Our target is a hydroxyacylglutathione hydrolase from Ochrophyta, or possibly one domain of it. The site we are looking at is built from several loops and short stretches of helix, and the binder is a helical miniprotein of 85 residues. Every structure and outcome here comes from computational prediction, and none has been measured.

Here is the target: MKVIVVPVLDDNFAYLLSDAAGVTAAVDPAEADKVLKVANDQGLTISKVLTTHKHHDHAGGNNAIARRITGLEIVGGEIDRVQGATRTVKDGDTLRVGGISVKCIHTSGHTMGHICYYATEGEQKAVFTGDTLFVGGAGRFFEGTPEEMQHSLGDKLGKLPPETLVYCGHEYTSSNYLFAQSLDPENEDLKREVAIASERLRKGEHTVPSTIAKELATNPFMRAHEPSIQARAGLGDGSTTAAVLGKIRKMKNAF

And here is the starting binder: MDERYRAFLAIVAKYLDNAPRVEELRRAVEARGFGNMSNEDLADLVSELQVRALRRSLPSATPEQLEVKRAEARSYMRGRLADLQ

The two are predicted to dock like this:
């Protein structure tokens, strides 16, 4: 299983997810021409599009890429009514990209119909998180509640195998880490990852992939259950994890 | 109130999620006149509001960190303002 990072628009990531034979899905190919050029230069055949959610910077290239590829399957969450979708999915649905198994995980919060795609081939594990989970952050709660977002982040994504690679929708790590450090200044794992990310960005590299383990150790939105995060949010022992998550979301929006 | 202006304020209210900051923006837009502002002018105003907020939250923010904040806010607002058309 191979993943190619394709920067699109100002700060978005599209991805090419390929099995060992080169059977390929494009994830959120918002600039169709750019994604097709990368696939062609690599000798890859795109057979599917996996769309995480309805927003134009993720789904907006779907019609353009469908005009270029005969028989293209465009996958999207049934609730989001993703542009150009030929197949709708819900929580627990499975699909394949050649030899790759993909489990669809419904992660409401950022949009009500957001889908994360959990891909496995042999021992290799990757999750495409769109705008639900970022490196060091999480998507704004435009359509969902703190309870829905906590369920998506903590009960679903946080329960994936810790070695699972995280491929998110935007290069927001630099700004996400500013807030994360302001909230959790004594986190030594976070300090280390901030330095690594800063060096990668200085070299013109990307901060994806992360891992579920890394996000559980560093990301305040994956750590709302931690007493240290609860205390920094100004909430007491009786507060739910969802309430803490809602508070740190408001704090980051104000930041 | 102009319907387009109401839609702009609704977008910004969701994005900022901060009532005092929305009010600050409303006053700035009303002082200039909404009809006198292009989508670029509106995006620039929101982005400068976000930079000012980061300066308050993190007085040690470097010029580079402030520019990252500005660019992210401007990019978001450009995309959302295009949807008003």
């Amino acid at each position: 299983m191979k993943v190619i990072v394709v920067p699109v628009l100002d700060d978005n990531f599209a991805y090419l997810l390929s099995d060992a034979a080169g059977v390929t899905a494009a994830v959120d190919p918002a600039e169709a021409d750019k994604v097709l050029k990368v696939a062609n230069d690599q000798g890859l055949t795109i057979s599917k599009v996996l769309t995480t959610h309805k927003h134009h910077d993720h789904a907006g290239g779907n019609n353009a890429i469908a005009r270029r590829i005969t028989g293209l399957e465009i996958v999207g969450g049934e609730i989001d009514r993703v542009q150009g979708a030929t197949r709708t999915v819900k929580d627990g649905d499975t699909l394949r990209v050649g030899g790759i198994s993909v489990k669809c995980i419904h992660t409401s919060g950022h949009t009500m119909g957001h889908i994360c795609y959990y891909a496995t081939e042999g021992e290799q594990k990757a999750v495409f998180t769109g705008d639900t989970l970022f490196v060091g952050g999480a998507g704004r709660f435009f359509e969902g509640t703190p309870e829905e977002m906590q369920h998506s982040l903590g009960d679903k994504l946080g329960k994936l195998p810790p070695e699972t690679l995280v491929y998110c929708g935007h290069e927001y790590t630099s700004s996400n880490y500013l807030f994360a450090q302001s909230l959790d200044p004594e986190n030594e794992d976070l300090k280390r990852e901030v330095a690594i990310a800063s060096e990668r960005l200085r070299k013109g590299e990307h901060t994806v992939p992360s891992t579920i383990a890394k996000e559980l150790a560093t990301n305040p939105f994956m750590r709302a259950h931690e007493p240290s995060i609860q205390a920094r949010a100004g909430l007491g022992d009786g507060s739910t994890t969802a309430a803490v998550l809602g508070k740190i979301r408001k704090m980051k929006n104000a930041f | 109130m102009d319907e387009r202006y109401r839609a702009f304020l609704a977008i910004v209210a969701k994005y900022l999620d901060n009532a005092p900051r929305v009010e600050e923006l409303r006053r700035a837009v009303e002082a200039r006149g909404f009809g006198n502002m292009s989508n670029e002018d509106l995006a620039d105003l929101v982005s400068e509001l976000q930079v000012r907020a980061l300066r308050r939250s993190l007085p040690s923010a470097t010029p580079e960190q402030l520019e990252v904040k500005r660019a992210e806010a401007r990019s978001y607002m450009r995309g959302r303002l295009a949807d008003l058309q």

On the target, the site offers hydrophobic surface at F142, L178 and F255, positive charge at R140 and K250, and polar partners such as D10, S175 and N253. All mutations are in the binder, and each is compared with the current lead, which at first is the starting design.

## Round 1: Y15H

We begin in the binder's first helix, where Y15 rests against target R140 and hydrogen-bonds to it through the backbone. The calculation strongly disfavors histidine here. The backbone bond survives but the packing goes, probably because the smaller, more polar ring covers the arginine poorly.

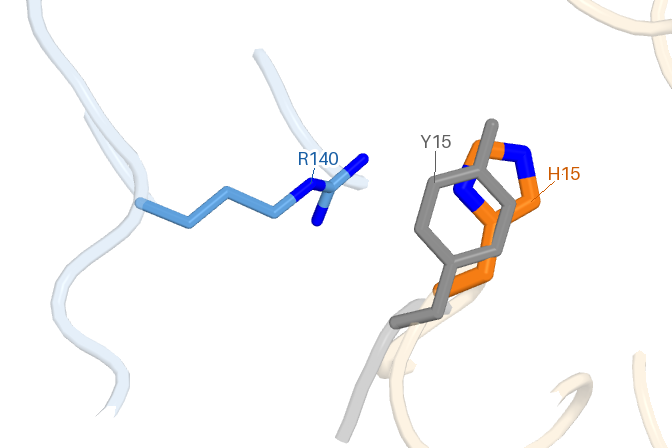
Y15H beside target R140, with the old side chain in gray, the new one in orange and target residues in blue. Only one of the repeated predictions is pictured each time, with dashes for its possible hydrogen bonds; some don't hold up in repeat predictions, and the text doesn't count them.

## Round 2: N18K

Loop residue N18 only grazes target A254. Making it lysine is predicted to destabilize the complex severely. K18 does settle against A254, but the binder's neighboring D17 loses its hydrogen bond to target N253. The longer, positive side chain may disturb how this loop sits.

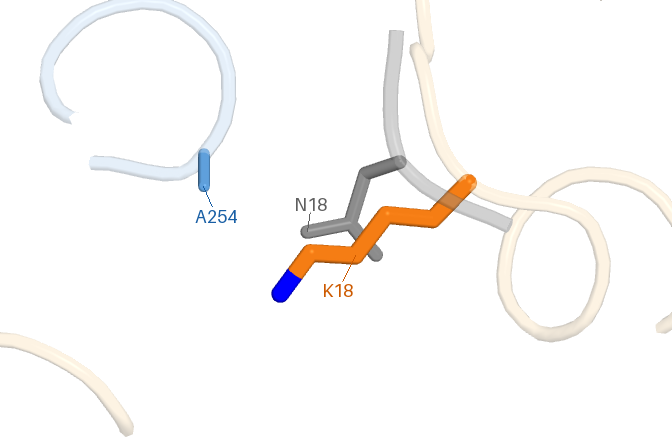
N18K with target A254.

## Round 3: D17N

Next door, D17 lies against target K250 and N253, forming a salt bridge with the first and a hydrogen bond with the second. Asparagine is predicted to be damaging. It keeps only a faint contact with N253. Since the two side chains are nearly the same shape, the missing negative charge is the likely cause.

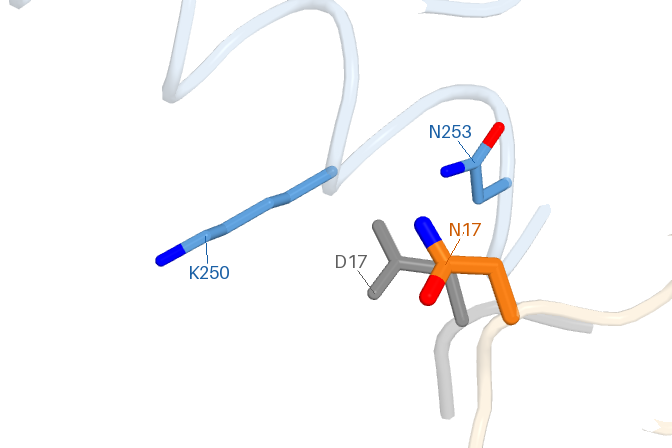
D17N with target K250 and N253.

## Round 4: E72D

In the fourth helix, E72 leans on target Y172 and hydrogen-bonds to S175. Shortening it to aspartate is heavily disfavored by the calculation. D72 touches S175, but both original interactions are gone. The charge is unchanged, so what seems to matter is reach.

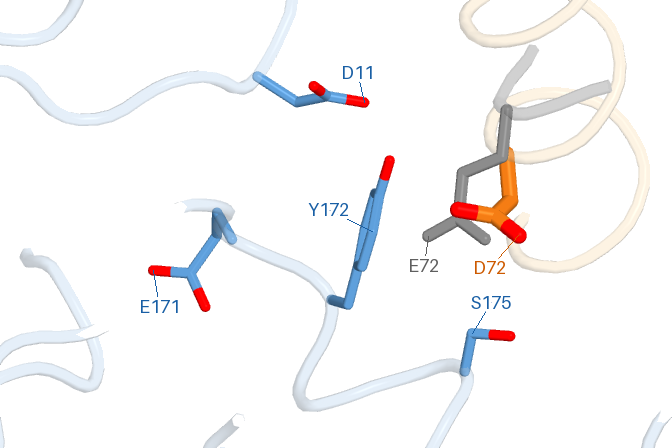
E72D with target D11, E171, Y172 and S175.

## Round 5: L16I

L16, in the first helix, just brushes target N253. Its isomer isoleucine is predicted to be very damaging. I16 lightly touches N253 and A254, and the contacts offer no clear explanation. One possibility is that branching close to the backbone suits this helix poorly.

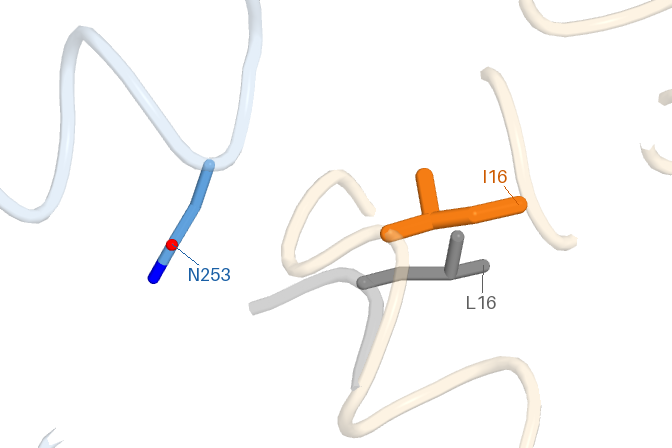
L16I with target N253.

## Round 6: D17L

Now we replace D17, the partner of target K250 and N253, with leucine. The calculation disfavors this mutation. L17 lies against target R140 and N253 but can form neither the salt bridge nor the side-chain hydrogen bond. Nonpolar contact apparently does not make up for them.

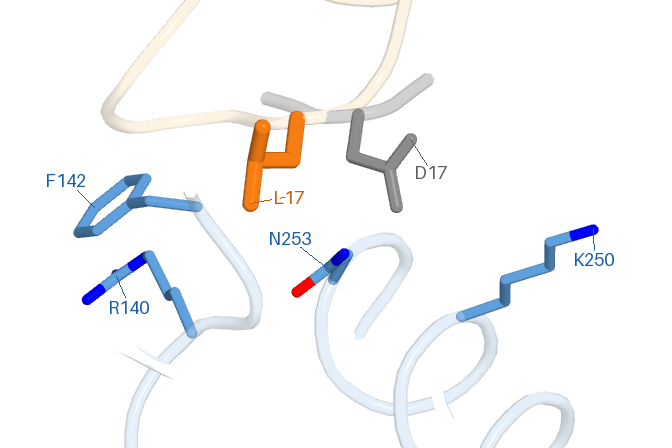
D17L with target R140, F142, K250 and N253.

## Round 7: L58M

L58 sits in a loop and nestles against target L178 and F255. With methionine, we see a large predicted destabilization. M58 makes no consistent contact with the target, and the binder's S57 also comes away from F255. This patch seems to prefer compact, branched leucine to a more flexible chain.

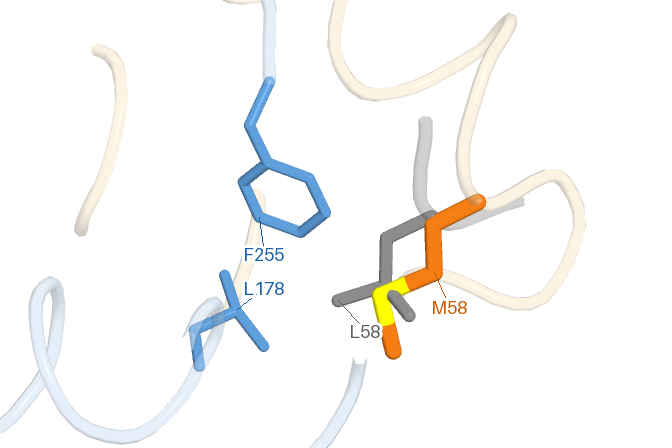
L58M with target L178 and F255.

## Round 8: Y15F

We return to Y15, which lies on target R140, and remove just its hydroxyl. The mutation is disfavored by the calculation, though less sharply than histidine. F15 keeps both the packing and the backbone bond, so the contacts do not account for the loss. The ring appears to do part of the job, with the hydroxyl adding something more.

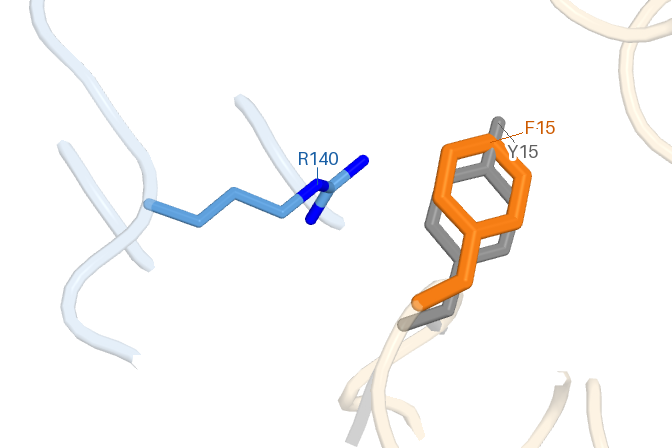
Y15F with target R140.

## Round 9: R21P

From the second helix, R21 touches target A254 and hydrogen-bonds to the backbone of N253 and A254. Proline is predicted to be highly damaging, and the binder can no longer be placed reliably on the target. Proline cannot supply those bonds, and it may also distort the helix.

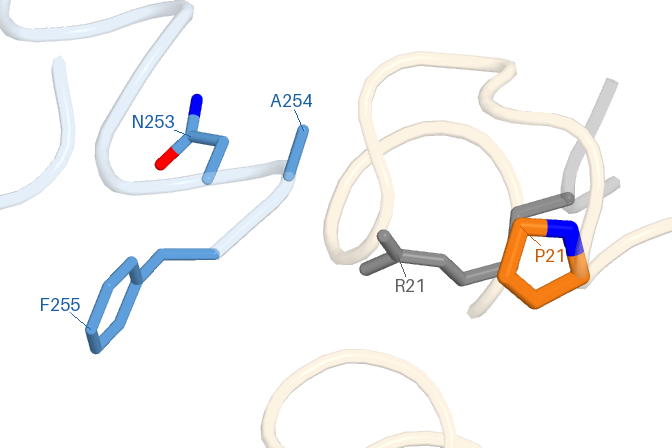
R21P with target N253, A254 and F255.

## Round 10: R52E

R52, in the third helix, has no persistent contact with the target. Reversing its charge is predicted to be advantageous, so R52E becomes the current lead. E52 makes no lasting contact either. Elsewhere, binder D83 now meets target H56, while R21 lets go of A254. The benefit is presumably indirect, perhaps through overall charge or the arrangement of the helices.

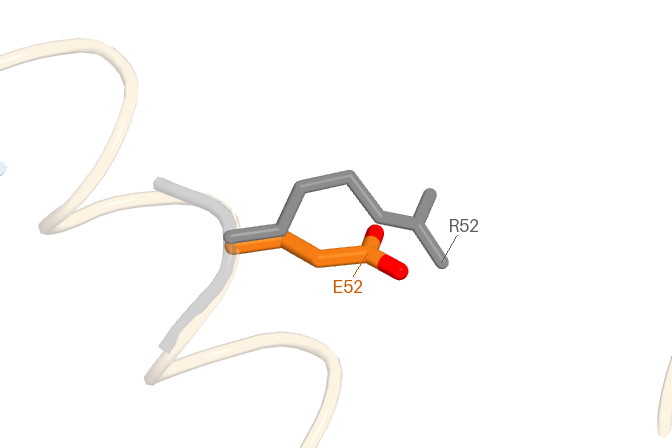
R52E, with no target residue close enough to be drawn.

## Round 11: V68I

V68, in the fourth helix, skims target S174 and S175. Adding one carbon to make isoleucine is predicted to destabilize the complex. I68 does sit more closely against both serines, but extra hydrophobic bulk may be a poor match for these small polar residues.

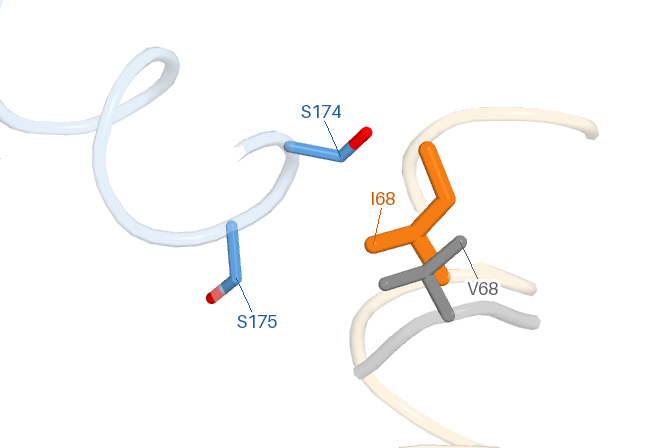
V68I with target S174 and S175.

## Round 12: Y15H

We try histidine at position 15 again, now alongside R52E, with Y15 still resting on target R140 and bonded to it through the backbone. The calculation comes down firmly against it, and this time gives no dependable binding arrangement. As before, the smaller ring is probably an inadequate stand-in.

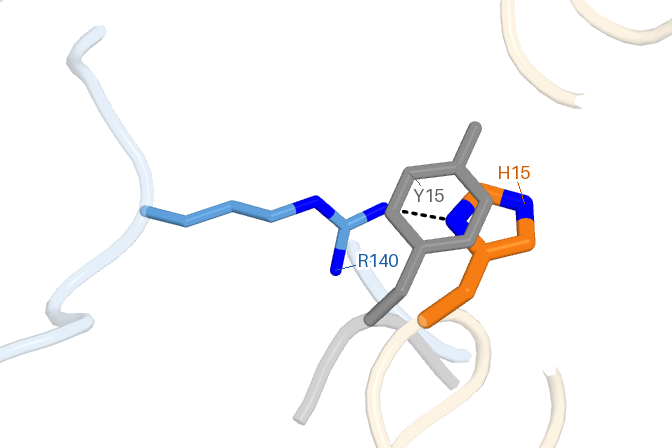
Y15H with target R140.

## Round 13: Y76E

Y76, in the fourth helix, lies against target F142. Exchanging it for glutamate is predicted to stabilize the complex, and the current lead becomes R52E+Y76E. E76 forms a salt bridge with target R140. Binder Y15 and R80 now both contact F142, and R80 also reaches target H55. The likely gain is a new charge pair, with other side chains taking over the cover of F142.

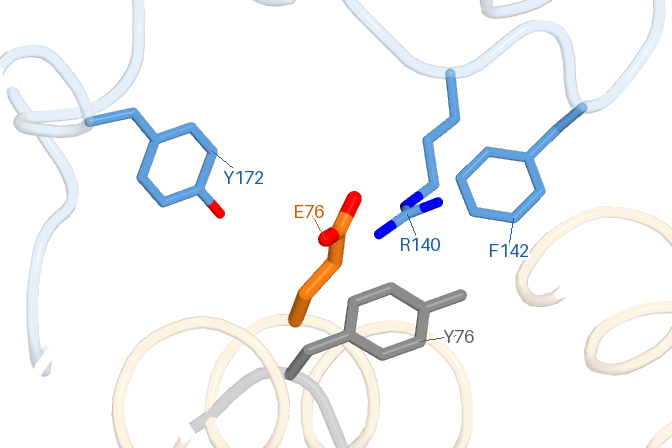
Y76E with target R140, F142 and Y172.

## Round 14: L54E

In the current lead, L54 of the third helix presses on target L178 and F255. Glutamate here is predicted to be severely damaging, and no trustworthy model of the complex emerges. Burying a charge against two nonpolar side chains is probably too costly.

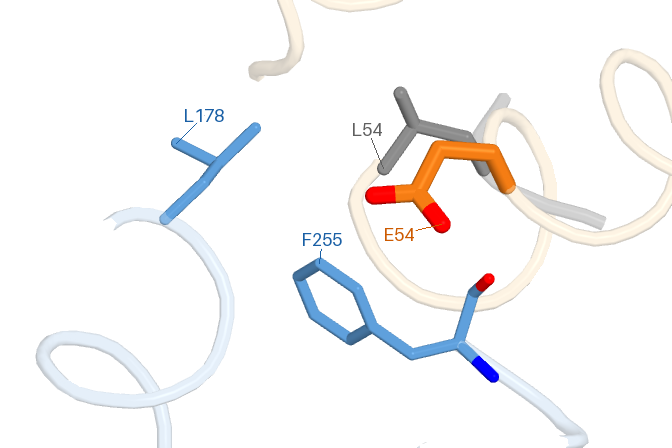
L54E laid onto the earlier design's pose, with target L178 and F255.

## Round 15: Y15R

Y15 now touches both R140 and F142 of the target, and retains its backbone bond to R140. Arginine is strongly disfavored by the calculation, which leaves the binder's position uncertain. The mutation removes the aromatic ring and puts a positive charge beside another, and either could be responsible.

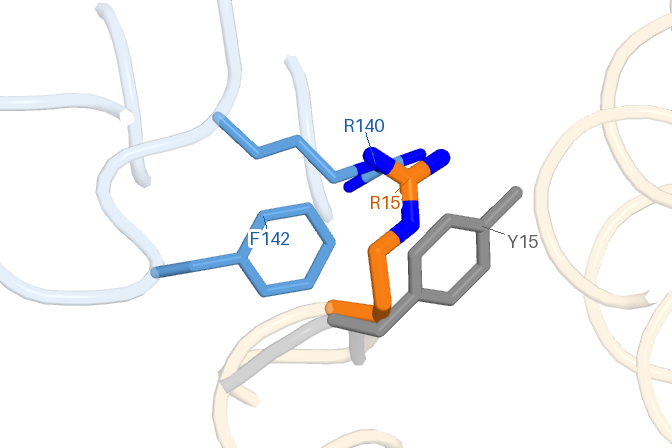
Y15R laid onto the earlier design's pose, with target R140 and F142.

## Round 16: D17E

In the current lead, D17 holds target K250 by a salt bridge and a backbone hydrogen bond, and it touches and hydrogen-bonds to N253. Glutamate is predicted to be tolerated, with essentially no change, so the lead stays as it is. E17 lies against K250 and keeps the bond to N253, while binder Y15 gains a hydrogen bond to target R140. The salt bridge is no longer seen, but a negative charge near K250 may be enough, which would fit the losses with asparagine and leucine.

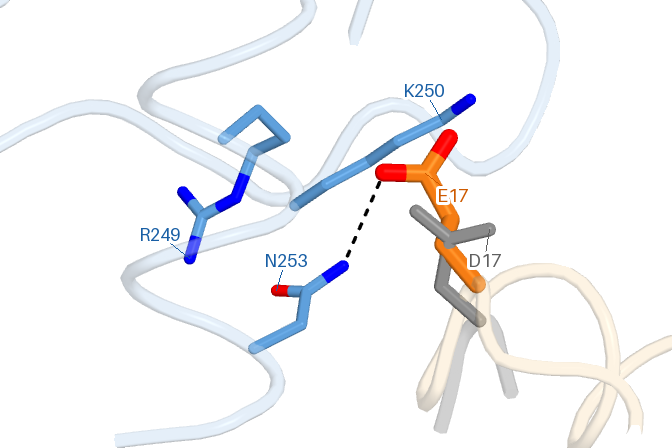
D17E with target R249, K250 and N253.

## What this target wants

The best design overall is R52E+Y76E, which the calculation strongly favors over the start and models with a confident interface.

Here is its sequence: MDERYRAFLAIVAKYLDNAPRVEELRRAVEARGFGNMSNEDLADLVSELQVEALRRSLPSATPEQLEVKRAEARSEMRGRLADLQ

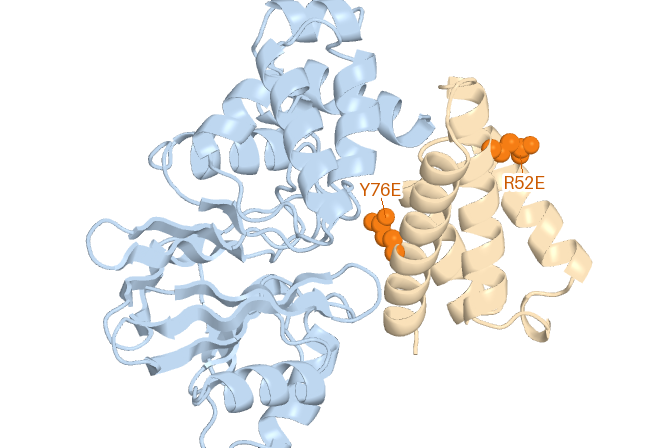
The whole final complex, with the target in pale blue, the binder in pale orange and the side chains that differ from the start as orange spheres.

So what do the predictions favor? Against target L178 and F255, they favor leucines at binder positions 54 and 58. Around target R140 and F142, they favor tyrosine at 15 and glutamate at 76. Position 17 does best with an acidic side chain facing K250 and N253, and position 72 with glutamate's full reach to Y172 and S175. Away from the interface, glutamate is preferred to arginine at 52.

The final model also has binder S75 and R78 engaging target D10, and R80, A82 and D83 lying along H55 and H56, although these binder positions remain untested.

The predictions argue against charge at 54, methionine at 58, neutral residues at 17 and any of the tested substitutes for Y15. They also warn against isoleucine at 16 or 68, lysine at 18 and proline at 21. Closer contact alone is a poor guide here: the models favor side chains whose charge, length and shape match the target surface they face.